# Designing a minibinder for a MarR family transcriptional regulator from Pseudoramibacter alactolyticus

Target sequence: MERTFSYEFMREMMNLQRGSVSQYLRDAASGMHLRPGEFSTLLQILRGARNEDEPRMTVSLLSQMNHCTKSNMSQVVKELEEKKYILRVPDEKDRRVIHLVPTEEALTKMNSASVFGKTLLDETARRMGEEKAQQMLALLKEFAAEHEALQQAQAEAGDPRF

Starting binder, 87 residues: MNFILDRYFDVEDRFTKLLDRLENSDPSPEKVRLLFRAFSAYQKLFGLLFKFVFGDVSESDGTVAEQVERMNEKLSKIEDLFDRIES

Predicted starting complex, target first:
Amino acid sequence: MERTFSYEFMREMMNLQRGSVSQYLRDAASGMHLRPGEFSTLLQILRGARNEDEPRMTVSLLSQMNHCTKSNMSQVVKELEEKKYILRVPDEKDRRVIHLVPTEEALTKMNSASVFGKTLLDETARRMGEEKAQQMLALLKEFAAEHEALQQAQAEAGDPRF
Amino acid sequence: MNFILDRYFDVEDRFTKLLDRLENSDPSPEKVRLLFRAFSAYQKLFGLLFKFVFGDVSESDGTVAEQVERMNEKLSKIEDLFDRIES
Repeated sequence: MERTFSYEFMREMMNLQRGSVSQYLRDAASGMHLRPGEFSTLLQILRGARNEDEPRMTVSLLSQMNHCTKSNMSQVVKELEEKKYILRVPDEKDRRVIHLVPTEEALTKMNSASVFGKTLLDETARRMGEEKAQQMLALLKEFAAEHEALQQAQAEAGDPRF
Repeated sequence: MNFILDRYFDVEDRFTKLLDRLENSDPSPEKVRLLFRAFSAYQKLFGLLFKFVFGDVSESDGTVAEQVERMNEKLSKIEDLFDRIES
């Protein structure tokens, strides 16, 4: 088979994405003994606890965000609680409202995961060598610029005005 | 129960298998063209996943769920087309 640049580009991009962020997420979930859905729910709970602009999570809000039933989300939350990754905390103003917050164990594991995820590309570049990494970035910028110029030229040539 | 990340990983695996099928079979311009269109949609989905995992925008989670379903439908159509071409 003679491979085109388009095929090789797709393959290399898929390999990078799968072998980086996606594989990292699979490994992190497995290392915490969580199914992917349980892990993503824990991520949402962590974001709610860490970001002042985010609401604190409840079963109701999580079910809405994931487009699932409250019953299904309650089961995931129960499993996270049983594994000691979350706590239930009554709201100070309305004790009928139960907020979900991560435990210290979950914070430690997720904090390490979050830092690693954000630095994965930086560490890869460091291992590759700073000069090579900068050369790669320069080539990506050049490719993007040529791609954009070609798309603009094609749009102008297709203008029905002329 | 299939949550957003479960379904995303399924999409990723199915797309990877389509690339493997192309690499391990007689290629055609039609197969490559179909895969490239699916790849473009996958890149958009990956960007939304990245925001879901590392970003602060909780309201986009519903959009990721919708786009995962759209991608699954697209992959099913592409899989059918590959089967027909190879039959």

All structures and binding changes here are computed by a prediction model, not measured.

## 1. Leu22Val and Phe39Tyr

Predicted binding after Leu22Val and Phe39Tyr is on par with that of the starting design, which remains the incumbent. In the binder's first helix, the shorter Val22 only grazes target Tyr7, where leucine rested. In the second helix, Phe39 lay against target Phe9, Met10, Met13 and Met14, while the more polar tyrosine keeps only Met10. These losses do not show in the outcome.

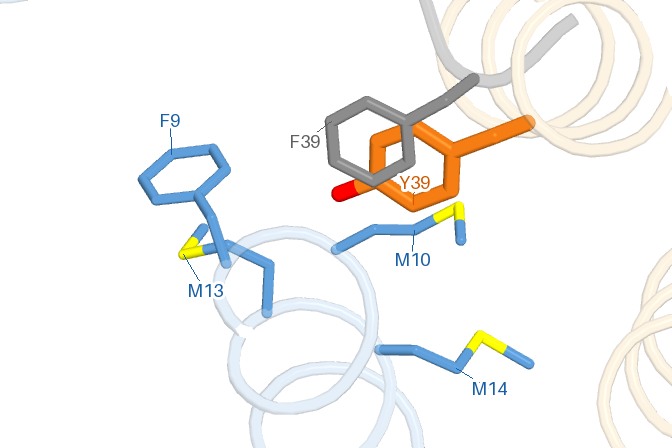
Phe39Tyr beside target Phe9, Met10, Met13 and Met14, with the old side chain gray, the new one orange and target residues blue. In every panel, a dashed line is a polar contact in that particular model; the text counts only contacts that most of the models share.

## 2. Gly62Leu

Gly62Leu is expected to leave binding about as it is, and the incumbent stays. This loop glycine only brushed target Met65 and His67, and leucine finds no lasting partner, so the added bulk seems to go unused.

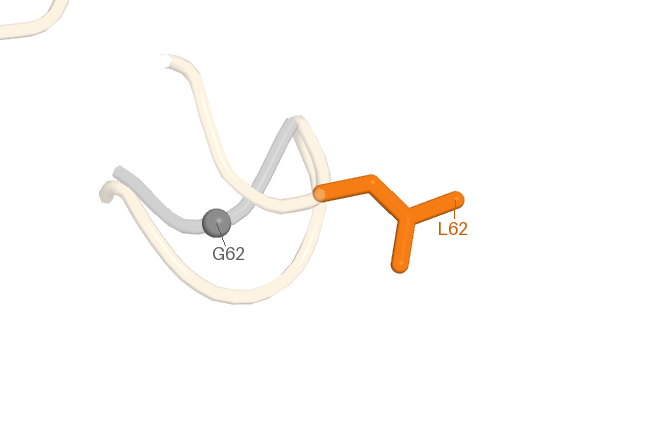
Gly62Leu, with the old binder laid onto the new pose and no target residue close enough to draw.

## 3. Phe3Leu

Owing to Phe3Leu, the modelled complex strengthens greatly, and this mutant becomes the incumbent. In the binder's N-terminal loop, leucine meets the same target residues as phenylalanine did: Gly37, Asn66, Cys68, Met73 and Val76. Nearby, binder Met1 reaches target Val76, the Ile4 backbone hydrogen-bonds to target Asn66, and Leu5 meets target Leu25. A smaller, more flexible hydrophobe may let the whole segment settle better.

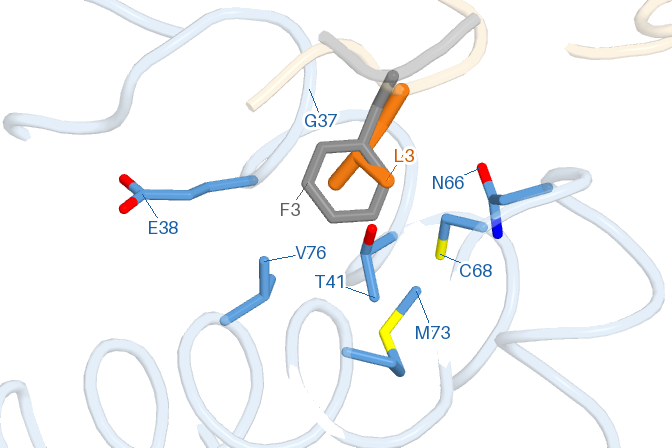
Phe3Leu among target Gly37, Asn66, Cys68, Met73 and Val76.

## 4. Ile4Arg

In the Ile4Arg mutant, the predicted bond with the target is stronger than in the incumbent, so the mutation is carried forward. At the start of the first helix, isoleucine touched target Asn66 and hydrogen-bonded to it through the backbone, whereas arginine holds no stable contact. Further along, binder Phe9 gains target Leu25 and Glu12 gains target Met14, but Leu3 loses target Cys68 and Val76. The contacts do not clearly explain the gain, though shedding a β-branched residue may suit the helix.

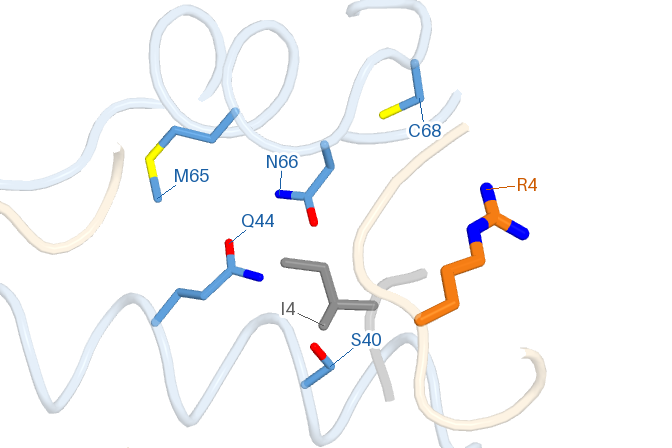
Ile4Arg near target Ser40, Gln44, Met65, Asn66 and Cys68.

## 5. Phe9Gln

Predicted binding after Phe9Gln is far worse than that of the incumbent, and the mutation is dropped. From the first helix, the binder's ring sat among target Ser22, Leu25, Arg26 and Pro36. Glutamine holds none of these, and the binder shifts on the target. The site probably needs a broad nonpolar surface, which an amide cannot supply.

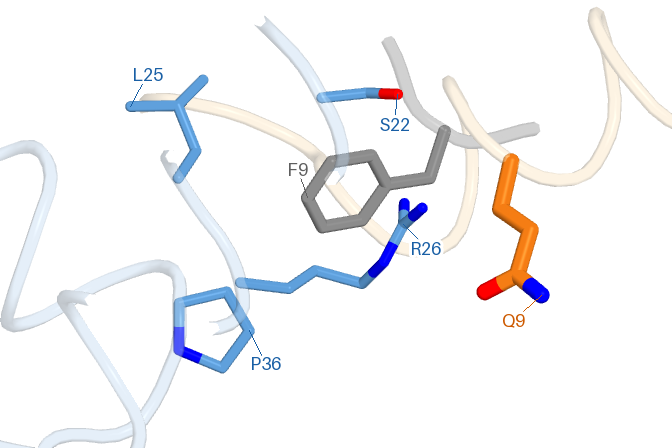
Phe9Gln beside target Ser22, Leu25, Arg26 and Pro36.

## 6. Leu19Val and Leu35Tyr

Together, Leu19Val and Leu35Tyr are expected to weaken binding sharply, so neither is kept. Leu19, in the first helix, touched target Tyr7, Met10 and Arg11, while valine merely skims Met14. In the second helix, Tyr35 keeps leucine's contact with target Tyr7 and adds target Met1 and Met14, but the pose moves. Lost reach at 19 or extra bulk at 35 could be responsible.

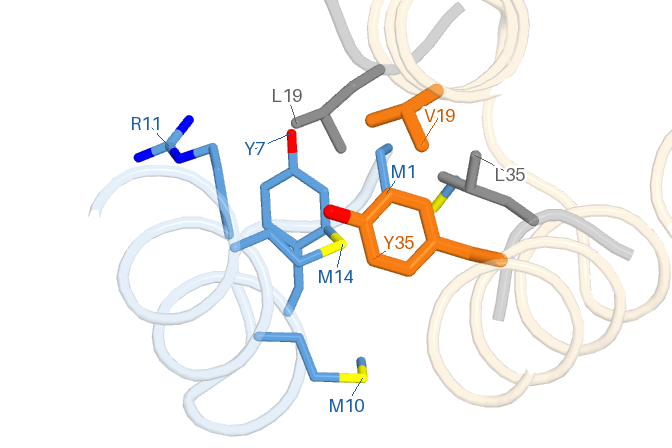
Leu19Val and Leu35Tyr near target Met1, Tyr7, Met10, Arg11 and Met14, with the old binder laid onto the new pose.

## 7. Asn2Gly and Phe46Tyr

Owing to Asn2Gly and Phe46Tyr, the modelled complex weakens, and the incumbent stands. Loop position 2 makes only glancing contact either way. In the second helix, Tyr46 keeps the ring against target Gln17 and Val21 and adds a hydrogen bond to Ser20, while binder Asp56 loses its salt bridge to target Lys118. Glycine may loosen the N-terminus, or the hydroxyl may not repay the cost of shedding water. The pair cannot separate these explanations.

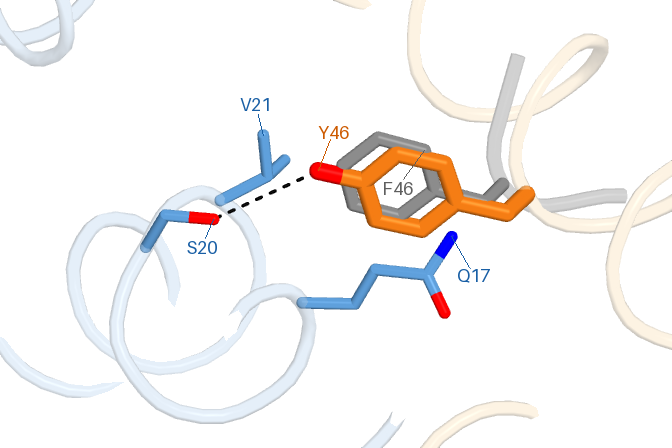
Phe46Tyr beside target Gln17, Ser20 and Val21.

## 8. Pro27Trp and Phe52Asp

In the mutant with Pro27Trp and Phe52Asp, the predicted bond is much weaker than in the incumbent, and both are discarded. Loop residue Pro27 hardly reached target Tyr7, while tryptophan lies against target Met1 and Thr4. Late in the second helix, Phe52 covered target Leu43, Gln44 and Arg47. Aspartate retains only the backbone hydrogen bond to Arg47, and the pose changes. Trading that ring for a small charged group is a plausible cause, though the tryptophan may contribute.

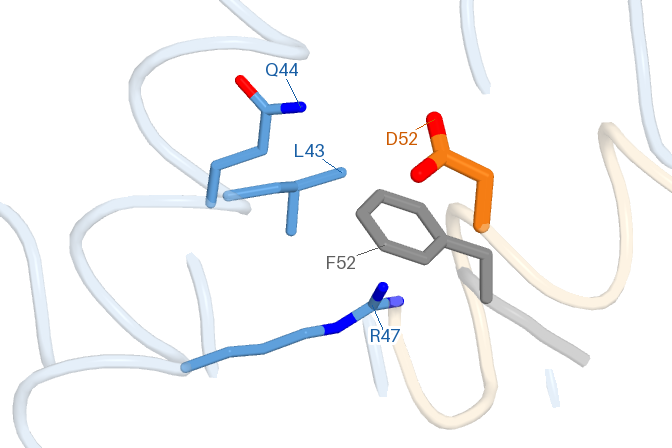
Phe52Asp beside target Leu43, Gln44 and Arg47.

## 9. Arg4Leu and Val64Thr

Predicted binding after Arg4Leu and Val64Thr is better than that of the incumbent, and both are adopted. Leu4 rests against target Ser40, where arginine had no settled partner, and the backbone of neighbouring Leu5 now hydrogen-bonds to that serine. In the third helix, Thr64 keeps valine's contacts with target Gln44 and Met57 and its backbone bond to Glu54. It loses Arg47 but adds a side-chain hydrogen bond to Glu54, as suits a hydroxyl beside a carboxylate. Either mutation, or both, may account for the gain.

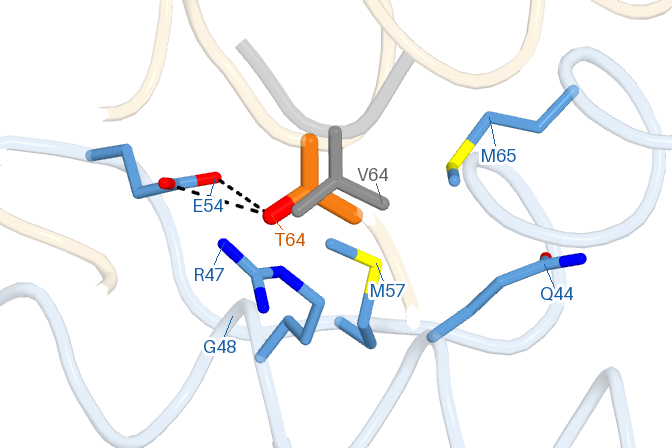
Val64Thr among target Gln44, Arg47, Glu54 and Met57.

## 10. Phe15Leu

Phe15Leu is expected to weaken binding severely and is not retained. The ring in the first helix leaned on target Met14, a favorable pairing of aromatic and sulfur-containing side chains. In this mutant leucine has no consistent contact and the binder moves, with its Leu4, Leu5 and Phe9 losing target Ser40, Leu25 and Ser22, respectively. The drop may reflect this wider displacement more than the local loss.

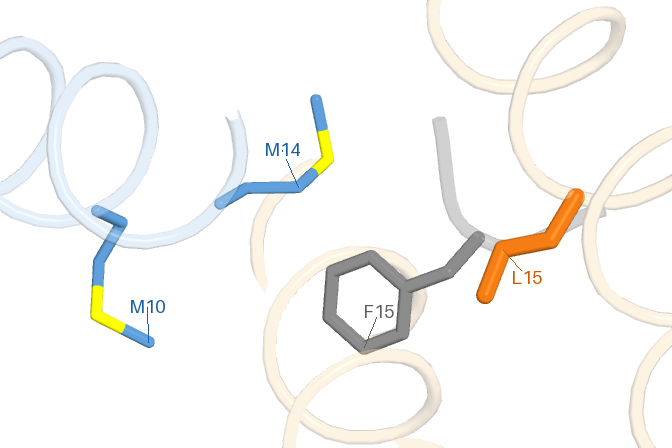
Phe15Leu near target Met10 and Met14.

## 11. Thr63Arg

With Thr63Arg, the modelled complex holds about as before, and the incumbent is unchanged. Both residues touch target Glu54 from the loop before the third helix, and arginine adds a hydrogen bond to the backbone of target Asp53. No salt bridge forms despite the acidic neighbours, and the extra bond appears to add little.

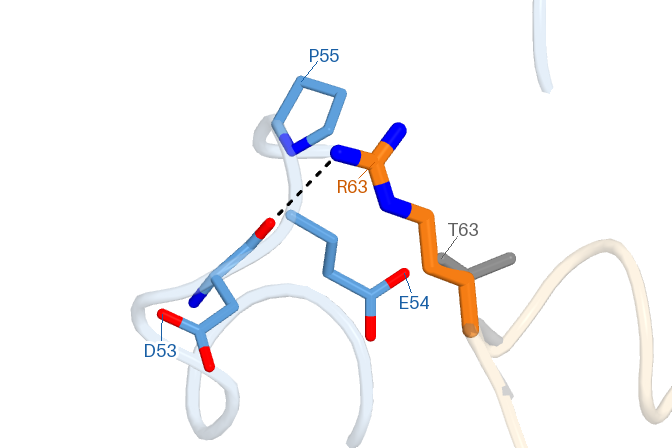
Thr63Arg beside target Asp53, Glu54 and Pro55.

## 12. Glu23Asp

In the Glu23Asp mutant, the predicted bond is about as strong as in the incumbent, so glutamate stays. From the first helix it formed salt bridges with target Arg3 and Arg11 and touched Tyr7. The shorter aspartate keeps Arg11 and Tyr7, suggesting that the link to Arg3 is dispensable.

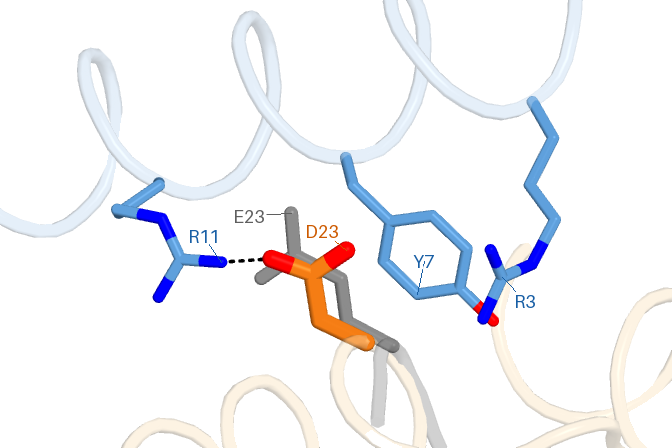
Glu23Asp beside target Arg3, Tyr7 and Arg11.

## 13. Glu12Gln

Predicted binding after Glu12Gln roughly matches that of the incumbent, which stays. Removing this first-helix charge ends its salt bridges with target Arg18 and Arg26, but glutamine still lies along Arg18 and hydrogen-bonds to Ser22. Binder Asp13 pairs with the same arginines, which may make the charge redundant.

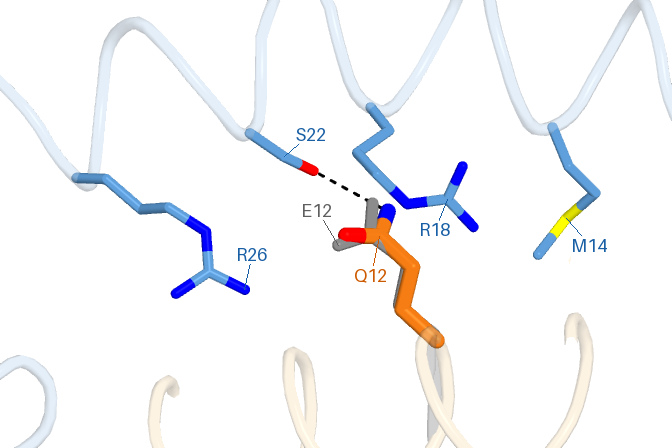
Glu12Gln among target Arg18, Ser22 and Arg26.

## 14. Phe15Leu and Phe54Val

Combined, Phe15Leu and Phe54Val are expected to leave binding essentially as it is, and neither is carried forward. This time Leu15 keeps the contact with target Met14. At the end of the second helix, Phe54 spanned target Val21, Tyr24, Ser114, Gly117 and Lys118, while valine reaches only Lys118. The contacts do not explain why the pair is tolerated when Phe15Leu alone fares so poorly, but position 15 apparently does not always require a ring.

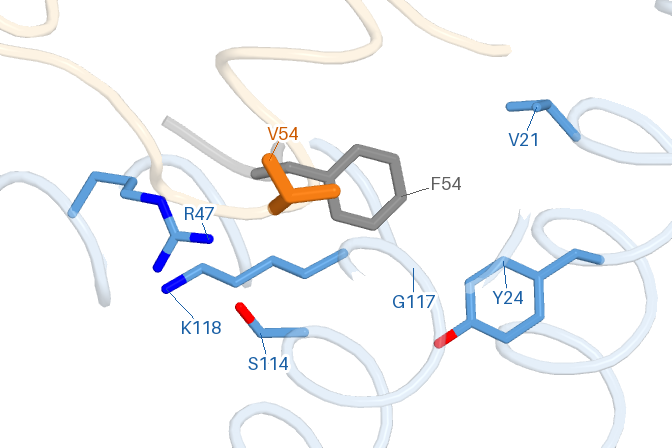
Phe54Val near target Val21, Tyr24, Ser114, Gly117 and Lys118.

## 15. Leu5Ile

Owing to Leu5Ile, the modelled complex weakens, so leucine is retained. Isoleucine still touches target Leu25, Pro36 and Ser40, but the backbone hydrogen bond to Ser40 disappears, as does binder Leu4's contact with that serine. Branching close to the backbone may disturb how the start of the first helix seats.

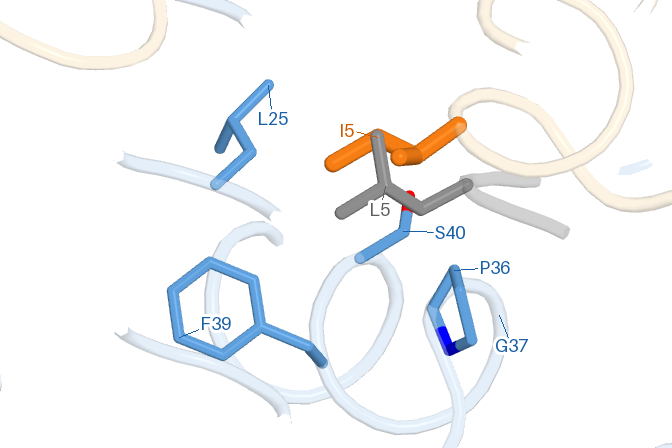
Leu5Ile beside target Leu25, Pro36 and Ser40.

## 16. Tyr42Phe

In the Tyr42Phe mutant, the predicted bond is comparable to the incumbent's, and tyrosine stays. Either ring meets target Met14 from the second helix, so the hydroxyl seems unimportant.

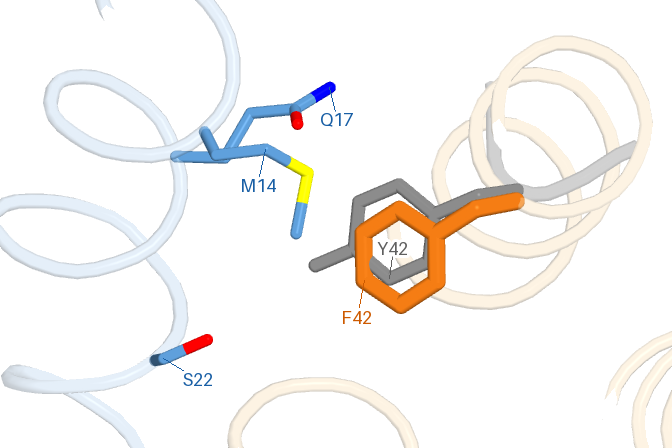
Tyr42Phe near target Met14, Gln17 and Ser22.

## The final design

The best design is mutant 9, which differs from the start by Phe3Leu, Ile4Leu and Val64Thr. It has a confidently modelled interface and is predicted to bind far better than the starting binder.

Final sequence: MNLLLDRYFDVEDRFTKLLDRLENSDPSPEKVRLLFRAFSAYQKLFGLLFKFVFGDVSESDGTTAEQVERMNEKLSKIEDLFDRIES

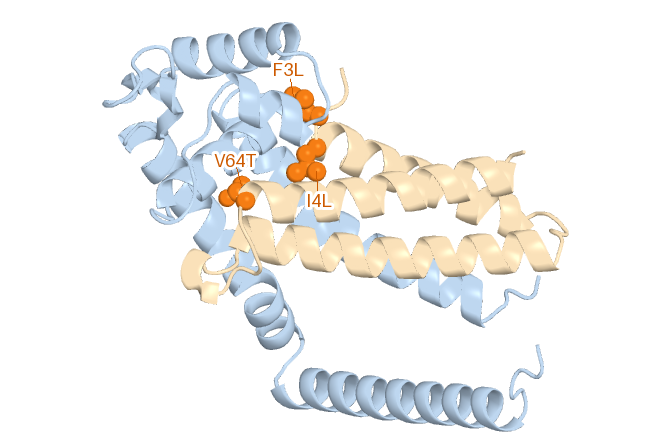
The final complex, with the target pale blue, the binder pale orange and side chains that differ from the start as orange spheres.

## What this target wants

The predictions favor a well-seated binder N-terminus: leucine over phenylalanine at 3, against target Gly37, Asn66, Cys68 and Val76, and leucines at 4 and 5 beside target Ser40. Binder Phe9 appears to be an anchor at target Ser22, Arg26 and Pro36. Phe15 is the safer choice against target Met14, although leucine is tolerated alongside Phe54Val.

Paired mutations give less certain support for binder Leu19 and Leu35 at target Tyr7 and Met10, Phe46 at Gln17 and Val21, Phe52 at Leu43, Gln44 and Arg47, and Thr64 at Glu54. Acidic binder residues 12, 13, 20 and 23 complement the target's arginines, though 12 can be neutralized or 23 shortened with little predicted effect.

The predictions argue against isoleucine at 4 or 5, glutamine at 9, Phe15Leu alone and, more tentatively, aspartate at 52. Larger side chains at loop positions 62 and 63 bring no expected benefit, and an extra hydrogen bond does not by itself ensure better predicted binding.